Side-chain chemistry in a minibinder designed against FliJ

The target was the flagellar protein FliJ from Sphaerotilaceae.

Target sequence: MPKALVTLLEHAERQRDQALALQRRADEALSTAVQQQTQLTAYRQDHQNRWSAAFSQSVAVPLLHCHHAFSGRLHDAVDLQAGQVDRARQTLVKRQTDTLEAERRVAAISKLMKRRSDAISLHQDRQEQRQSDERSARAAWARNNEPGRQGW

Starting binder sequence: MTEIEQALELVKELFDAAGAGDEKKSRRLMKKAVRMLERLGKKLETFSPEEQHNWRIMKEHLKLLAIFRSR

Folding the sequences together gives this model.
């Protein structure tokens, strides 16, 4: 097996391993972003629920102002977090594509190495068969031509 | 201005500062608002039902703001 093919395979395997590591990091980043989105959404819902309970009685005007101002801040935070989830998802998709391509390169080199190994084995088998046939023919000739063969 | 009305204006200022992203002002006002609501809470039964309701709403919103600011 040529050293160049072995070196090429080792390089492709390192590239695959690097792509897998980046994919794992992207997957973790997406998971974290989604957890943060879930927490913000739950917090916004809790804020809305508390104000809905307050509507059963009159609410002082400064408190309506507080509700409005804070609801705006929550809306902005949820929007920003949705953007972060989107970006993390796009990064994960890219890393998954990179991993697939790296895996295909490893498979292609492995297949080439197997075809080369099979061709070498076939050549050796054919050479051994020819040598065995020549030995058998020589032995048959020697038996038919022995001095003193009895008809006896 | 009544004590409950003073608390309402302080809490409004706090939420305005928080909305503007003024962290230093927000922390200062949070400490003041917490202290004021604690004082008023000790004599809550002396206020009208409407004032008691507004006190409870203010207290709940300070809790929410504190949770939002911490992780």
């Amino acid at each position: 097996m040529p050293k160049a093919l072995v070196t090429l395979l080792e390089h492709a395997e390192r590239q695959r391993d690097q792509a897998l590591a980046l994919q794992r990091r992207a997957d973790e980043a997406l998971s974290t972003a989604v957890q943060q989105q879930t927490q913000l959404t739950a917090y916004r819902q809790d804020h809305q629920n508390r104000w809905s309970a307050a509507f059963s009685q009159s609410v002082a005007v400064p408190l309506l102002h507080c509700h409005h101002a804070f609801s705006g801040r929550l809306h902005d935070a949820v929007d920003l977090q949705a953007g972060q989830v989107d970006r993390a998802r796009q990064t994960l998709v890219k890393r998954q594509t990179d991993t697939l391509e790296a895996e295909r390169r490893v498979a292609a080199i492995s297949k080439l190495m197997k075809r080369r190994s099979d061709a070498i084995s076939l050549h050796q088998d054919r050479q051994e068969q020819r040598q065995s046939d020549e030995r058998s023919a020589r032995a048959a000739w020697a038996r038919n031509n022995e001095p003193g063969r009895q008809g006896w | 201005m009544t004590e409950i009305e003073q608390a309402l204006e302080l809490v409004k200022e706090l939420f305005d500062a928080a909305g503007a992203g003024d962290e230093k002002k927000s922390r200062r006002l949070m400490k003041k608002a917490v202290r004021m609501l604690e004082r008023l809470g000790k004599k809550l039964e002396t206020f009208s039902p409407e004032e008691q309701h507004n006190w409870r709403i203010m207290k709940e919103h300070l809790k929410l703001l504190a949770i939002f600011r911490s992780r």

All structures and binding effects described here were computed, and none were measured.

The first variant, L64A in the binder's third helix, left predicted affinity about the same. Neither it nor the starting binder could be placed reliably on FliJ, so there were no contacts to compare. The starting binder remained the parent sequence.

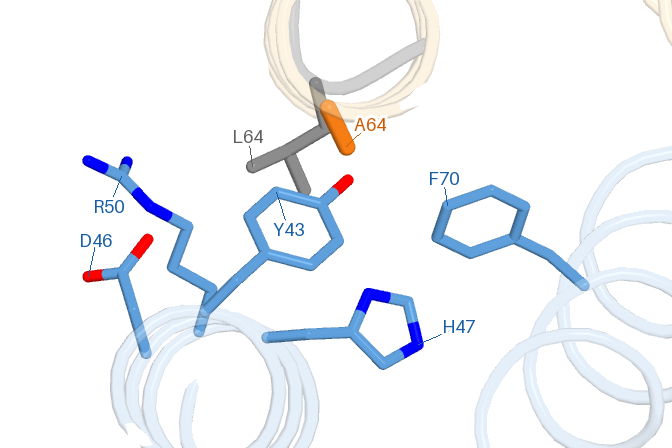
L64A, with the old side chain in gray, the new one in orange, and target residues Tyr43, Asp46, His47, Arg50 and Phe70 in blue. Here and below, any dashes link polar atoms that lie close in one sampled model; a bond that most other predictions lack is treated as absent in the text.

M58V, in the same helix, gave a poorer predicted binder and was dropped. The binding mode was still uncertain, so contacts offered no explanation, although valine generally suits a helix less well than methionine.

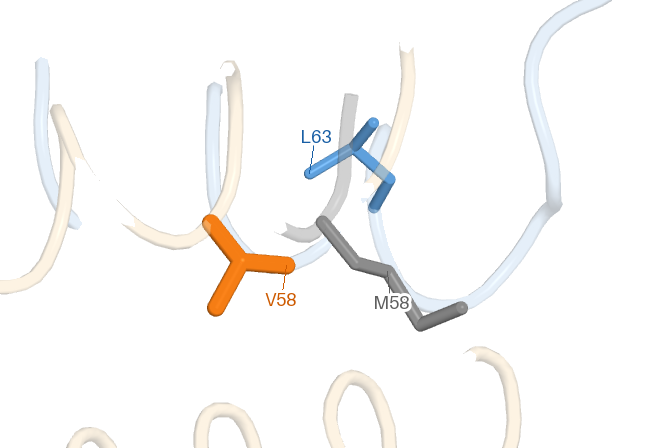
M58V beside target Leu63.

With L64D, predicted affinity increased greatly. The binder now had a well-defined pose, in which Asp64 formed hydrogen bonds with target Tyr43 and Trp51, made a salt bridge with Arg50 and rested against Phe70. A carboxylate can satisfy these donors and the positive charge together, which probably explained why it achieved what leucine and alanine had not. This variant became the parent sequence.

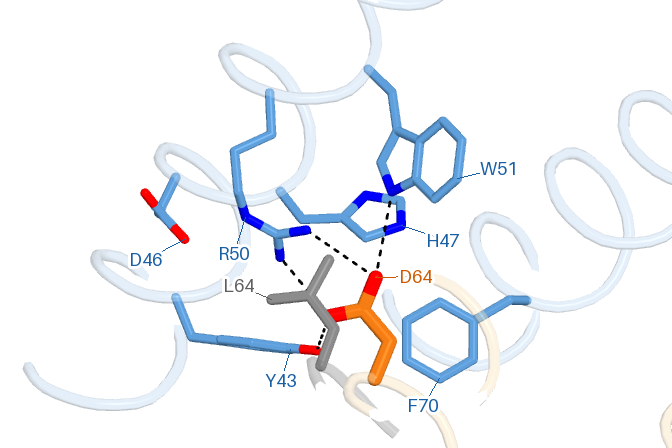
L64D among target Tyr43, Arg50, Trp51 and Phe70.

H53W, earlier in the third helix, made little difference to predicted binding and was not kept. Histidine had touched and hydrogen-bonded to target Gln57. Tryptophan lay against target Ala54 and Gln57 and bonded to the backbone of Ser58, apparently an even trade.

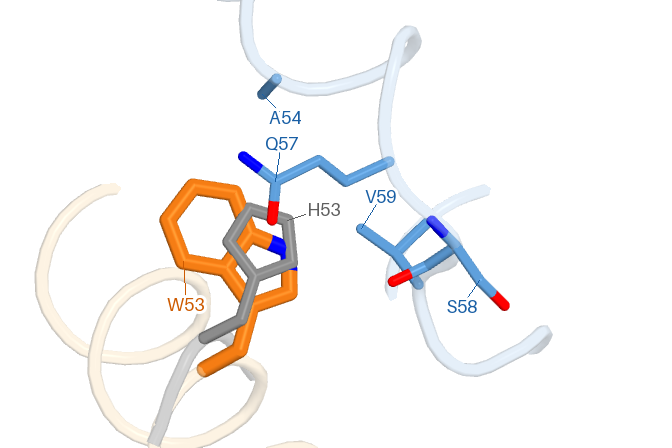
H53W with target Ala54, Gln57, Ser58 and Val59.

A variant combining F15L, N54L, D64I and R71K was predicted to bind far more weakly and was discarded. In the parent sequence, Phe15 of the first helix met target Cys66 and Phe70, Asn54 bonded to the backbone of target Ala60, and the terminal Arg71 touched target Leu40. The variant had no dependable pose. Losing the Asp64 carboxylate was a likely cause, but its effect could not be separated from the other mutations.

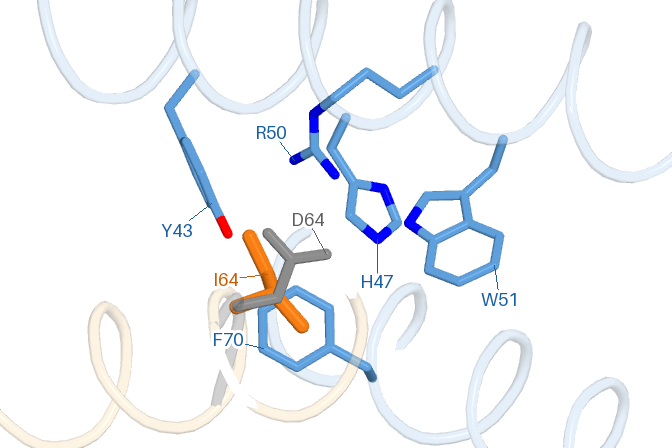
D64I, with the variant laid onto the earlier design's pose, near target Tyr43, Arg50 and Trp51.

N54K alone weakened predicted binding and was set aside. Lysine still touched target Leu63, but the hydrogen bond to the backbone of target Ala60 disappeared, as did the contact between binder Leu8 and that alanine. The short amide of asparagine seemed better fitted to this target loop.

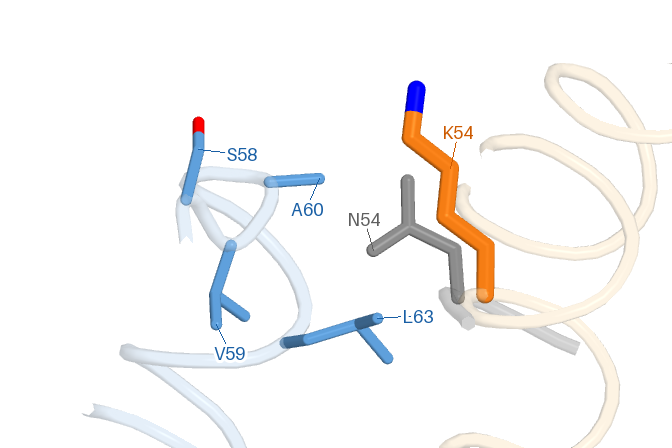
N54K with target Ser58, Val59, Ala60 and Leu63.

Together, K12Y, F15V, D64R and R71V produced a much poorer predicted binder, and the parent sequence stood. No reliable pose remained to support the earlier contacts, including those of binder Lys12 with target Pro62 and His65. Arginine at position 64 would have faced the like charge of target Arg50, though any of the mutations could have contributed.

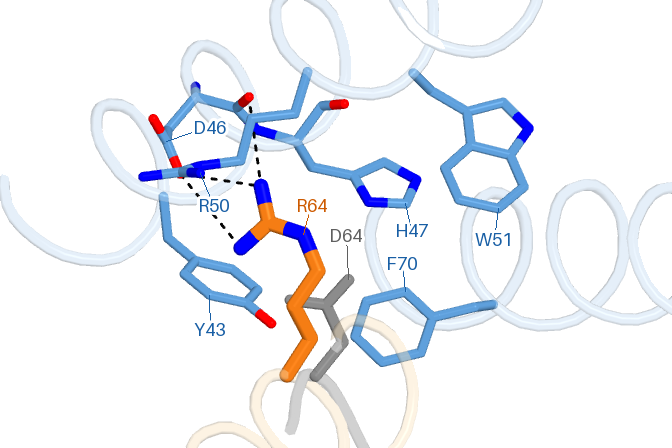
D64R among target Tyr43, Asp46, Arg50 and Trp51.

The H53T variant was expected to bind about as well as the parent sequence, which was retained. Threonine gave up the interaction with target Gln57 and found no lasting partner. Binder Asn54 also lost its hydrogen bond, while binder Leu8 gained a contact with target Pro62. Position 53 appeared to contribute little, and the Asn54 bond alone might not have explained the N54K result.

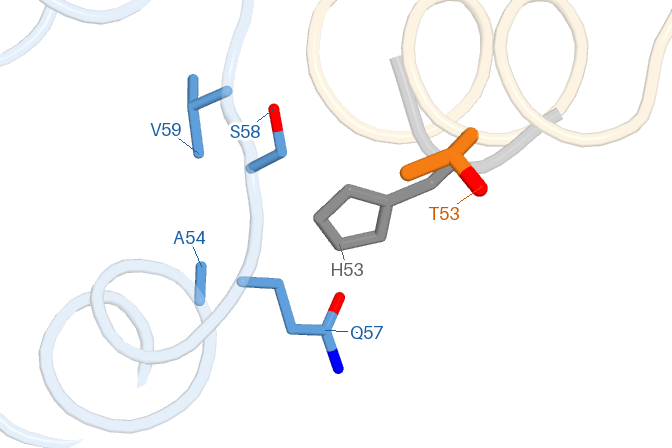
H53T near target Ala54, Gln57, Ser58 and Val59.

E60D, in the third helix, left predicted affinity essentially unchanged and was not adopted. The shorter acid lost the salt bridge that Glu60 had made with target Arg50, and several contacts shifted elsewhere. That bridge seemed dispensable, perhaps because binder Asp64 already paired with the same arginine.

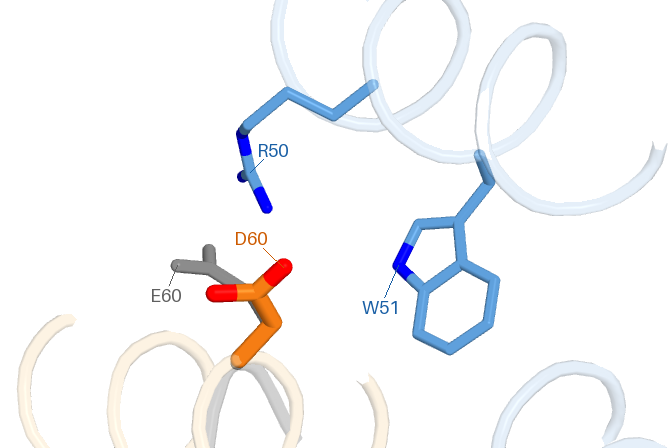
E60D beside target Arg50 and Trp51.

R71M, at the binder's C-terminus, was predicted to bind more tightly. Arginine had touched only target Leu40, whereas methionine lay against Gln39, Leu40 and Tyr43. A flexible, uncharged side chain presumably suited this partly hydrophobic stretch of target helix. The mutation joined L64D in the parent sequence.

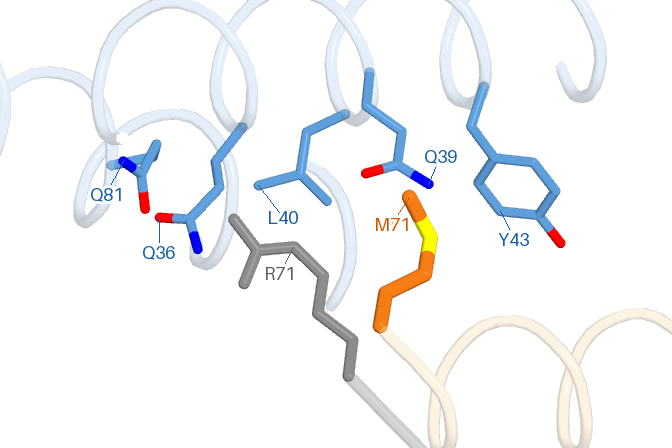
R71M with target Gln39, Leu40 and Tyr43.

With F15P, N54H, D64E and I67E, predicted affinity decreased sharply, and none was carried forward. His54 kept the bond to the backbone of target Ala60, and Glu64 kept the salt bridge with target Arg50. However, Pro15 exchanged target Phe70 for Ala69, and Glu67 only grazed target Tyr43, against which isoleucine had packed. Proline may also have distorted the first helix, but no single cause was isolated.

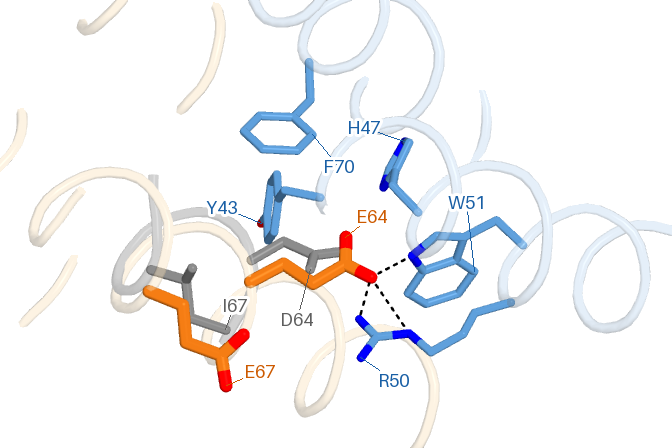
D64E and I67E with target Tyr43, His47, Arg50 and Trp51.

F68D, late in the third helix, made predicted binding far weaker and was rejected. Phenylalanine had covered target Phe70, Arg73, Leu74 and Ala77. Aspartate still touched Phe70 and formed a salt bridge with Arg73, but no longer reached Leu74 or Ala77. The new charge pair evidently could not repay the lost hydrophobic packing.

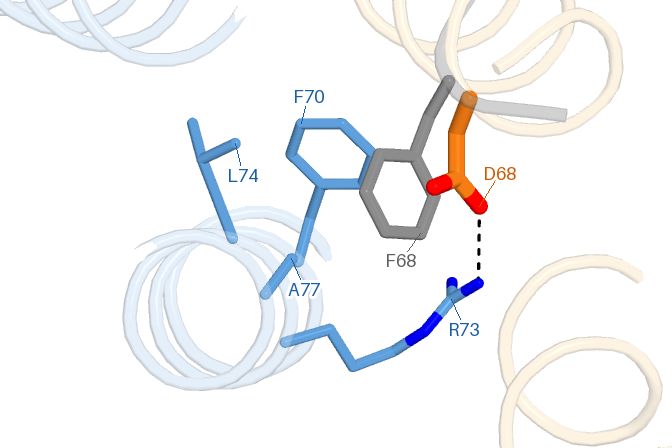
F68D facing target Phe70, Arg73, Leu74 and Ala77.

F68Y gave a comparable predicted binder, so the parent sequence stayed as it was. Tyrosine covered the same target residues as phenylalanine, supporting the idea that the aromatic ring mattered here. Binder Lys12 and Asp16 lost their contacts with target His65 at no apparent net cost.

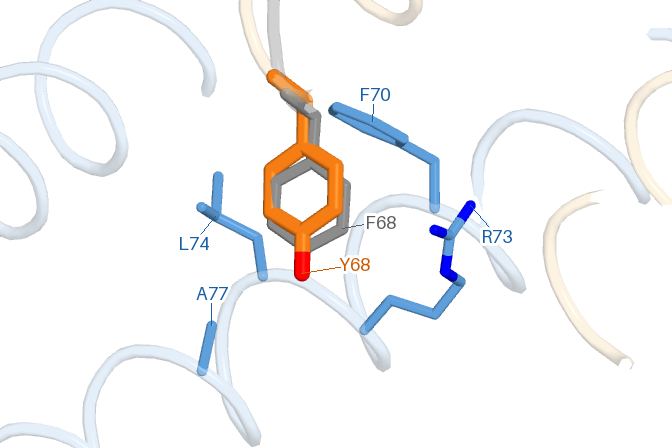
F68Y facing target Phe70, Arg73, Leu74 and Ala77.

The F15W variant was expected to be a much weaker binder and was dropped. Tryptophan still met target Cys66 and Phe70, but binder Lys12 lost touch with target Pro62 and His65, and binder Asp16 lost its bond to His65. The larger ring may have displaced the first helix. Since F68Y had tolerated some of the same losses, the contacts explained the result only in part.

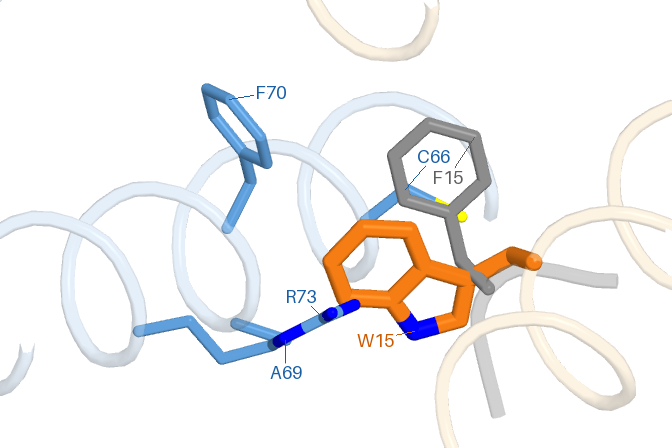
F15W with target Cys66, Ala69, Phe70 and Arg73.

M71T decreased predicted affinity, so methionine stayed. Threonine made no persistent contact with target Gln39, Leu40 or Tyr43, and a backbone hydrogen bond between binder Asp64 and target Tyr43 also vanished. The side chain was probably too short to span this patch.

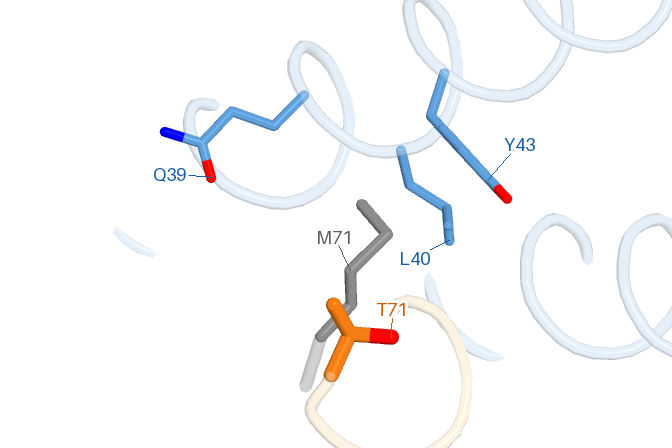
M71T near target Gln39, Leu40 and Tyr43.

D64W was predicted to bind far more weakly and was not retained. Tryptophan spread over target Tyr43, Asp46, His47, Arg50 and Trp51, but gave up the salt bridge with Arg50 and the side-chain hydrogen bond to Tyr43. Binder Asn54 and His61 lost contacts too. Broad packing appeared to be no substitute for matched polar chemistry at this site.

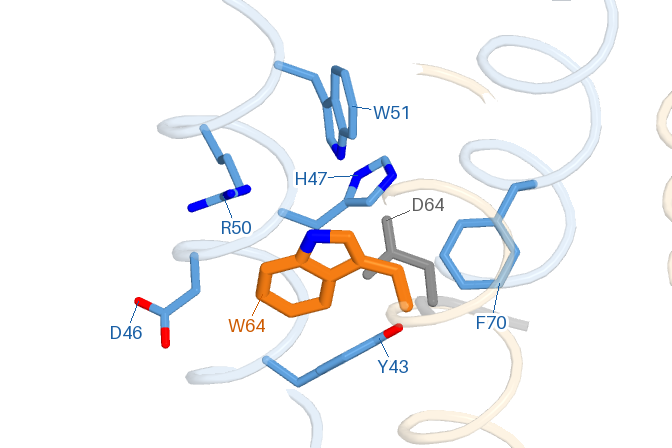
D64W among target Tyr43, Asp46, His47, Arg50 and Trp51.

The combination of L8I, K12S, H61M and L65E gave a better predicted binder and became the parent sequence. In the first helix, Ile8 added target Pro62 to the existing contacts with Ala60 and Leu63, while Ser12 kept only a glancing hold on the target. In the third, Met61 sat among target Trp51, Leu63, Cys66 and His67 as histidine had, without the bond to the Leu63 backbone. Glu65 formed a salt bridge with target Arg73, which leucine had scarcely reached. Both the new charge pair and the nonpolar packing were plausible contributors, but neither was tested alone.

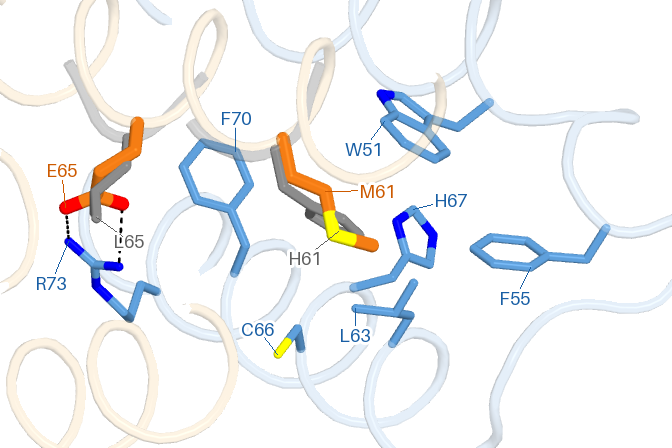
H61M and L65E with target Trp51, Leu63, Cys66, His67 and Arg73.

Adding V11M, H53Y, E60Y and I67Y left predicted binding much the same, and they were not kept. Met11 settled against target Leu63, which valine had only brushed, and Tyr60 touched target Trp51 as glutamate had. Tyr53 and Tyr67 preserved the earlier packing and added hydrogen bonds to the target's Ala54 backbone and Gln39, respectively. These bonds may merely have replaced bonds to water, or been offset as binder Arg69 came close to the like charge of target Arg73.

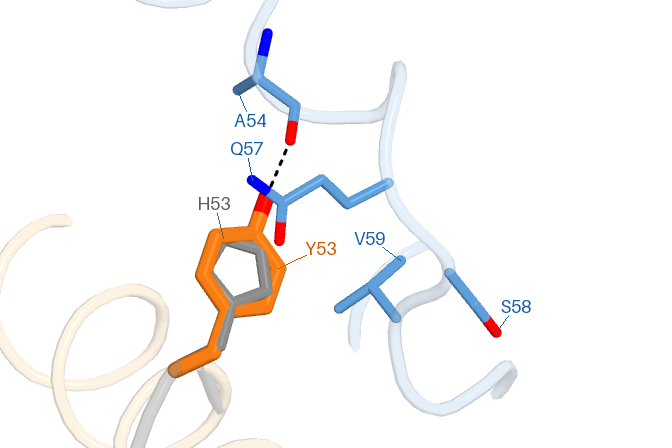
H53Y with target Ala54, Gln57, Ser58 and Val59.

The best design overall carried L8I, K12S, H61M, L64D, L65E and R71M. It had a confidently modelled interface and was predicted to bind far more tightly than the starting binder.

Final binder sequence: MTEIEQAIELVSELFDAAGAGDEKKSRRLMKKAVRMLERLGKKLETFSPEEQHNWRIMKEMLKDEAIFRSM

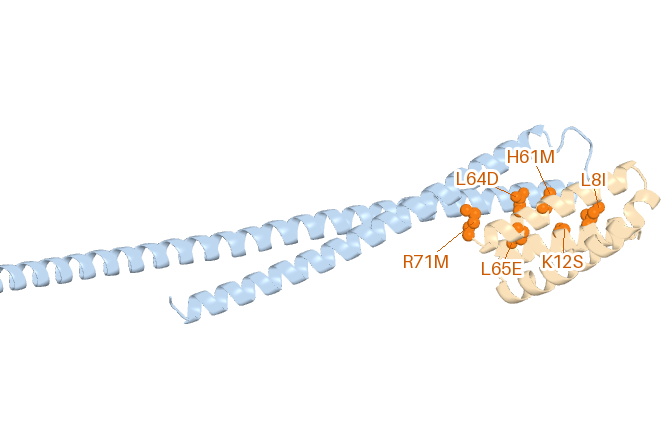
The whole final complex, with FliJ in pale blue, the binder in pale orange, and side chains that differ from the start as orange spheres.

The predictions favored a binder whose third helix carried most of the interface. Above all, they favored aspartate at position 64, facing target Tyr43, Arg50 and Trp51. They also favored phenylalanine or tyrosine at 68 for the patch around target Leu74, and methionine at 71 for target Gln39, Leu40 and Tyr43. Phenylalanine was preferred at 15, against target Cys66 and Phe70, and asparagine at 54, beside the target's Ala60 loop. Nonpolar binder residues at 8, 57, 58 and 61 surrounded target Leu63, Ile67 met target Tyr43, and Glu65 paired with target Arg73, although Ile8, Ser12, Met61 and Glu65 were supported only as a group. Positions 53 and 60 tolerated the side chains tried.

The predictions disfavored a nonpolar or bulky residue at binder position 64, a small acid at 68, tryptophan at 15, lysine at 54, valine at 58 and threonine at 71. Extra hydrogen bonds or salt bridges did not by themselves ensure stronger predicted binding, particularly when hydrophobic packing was given up to make them.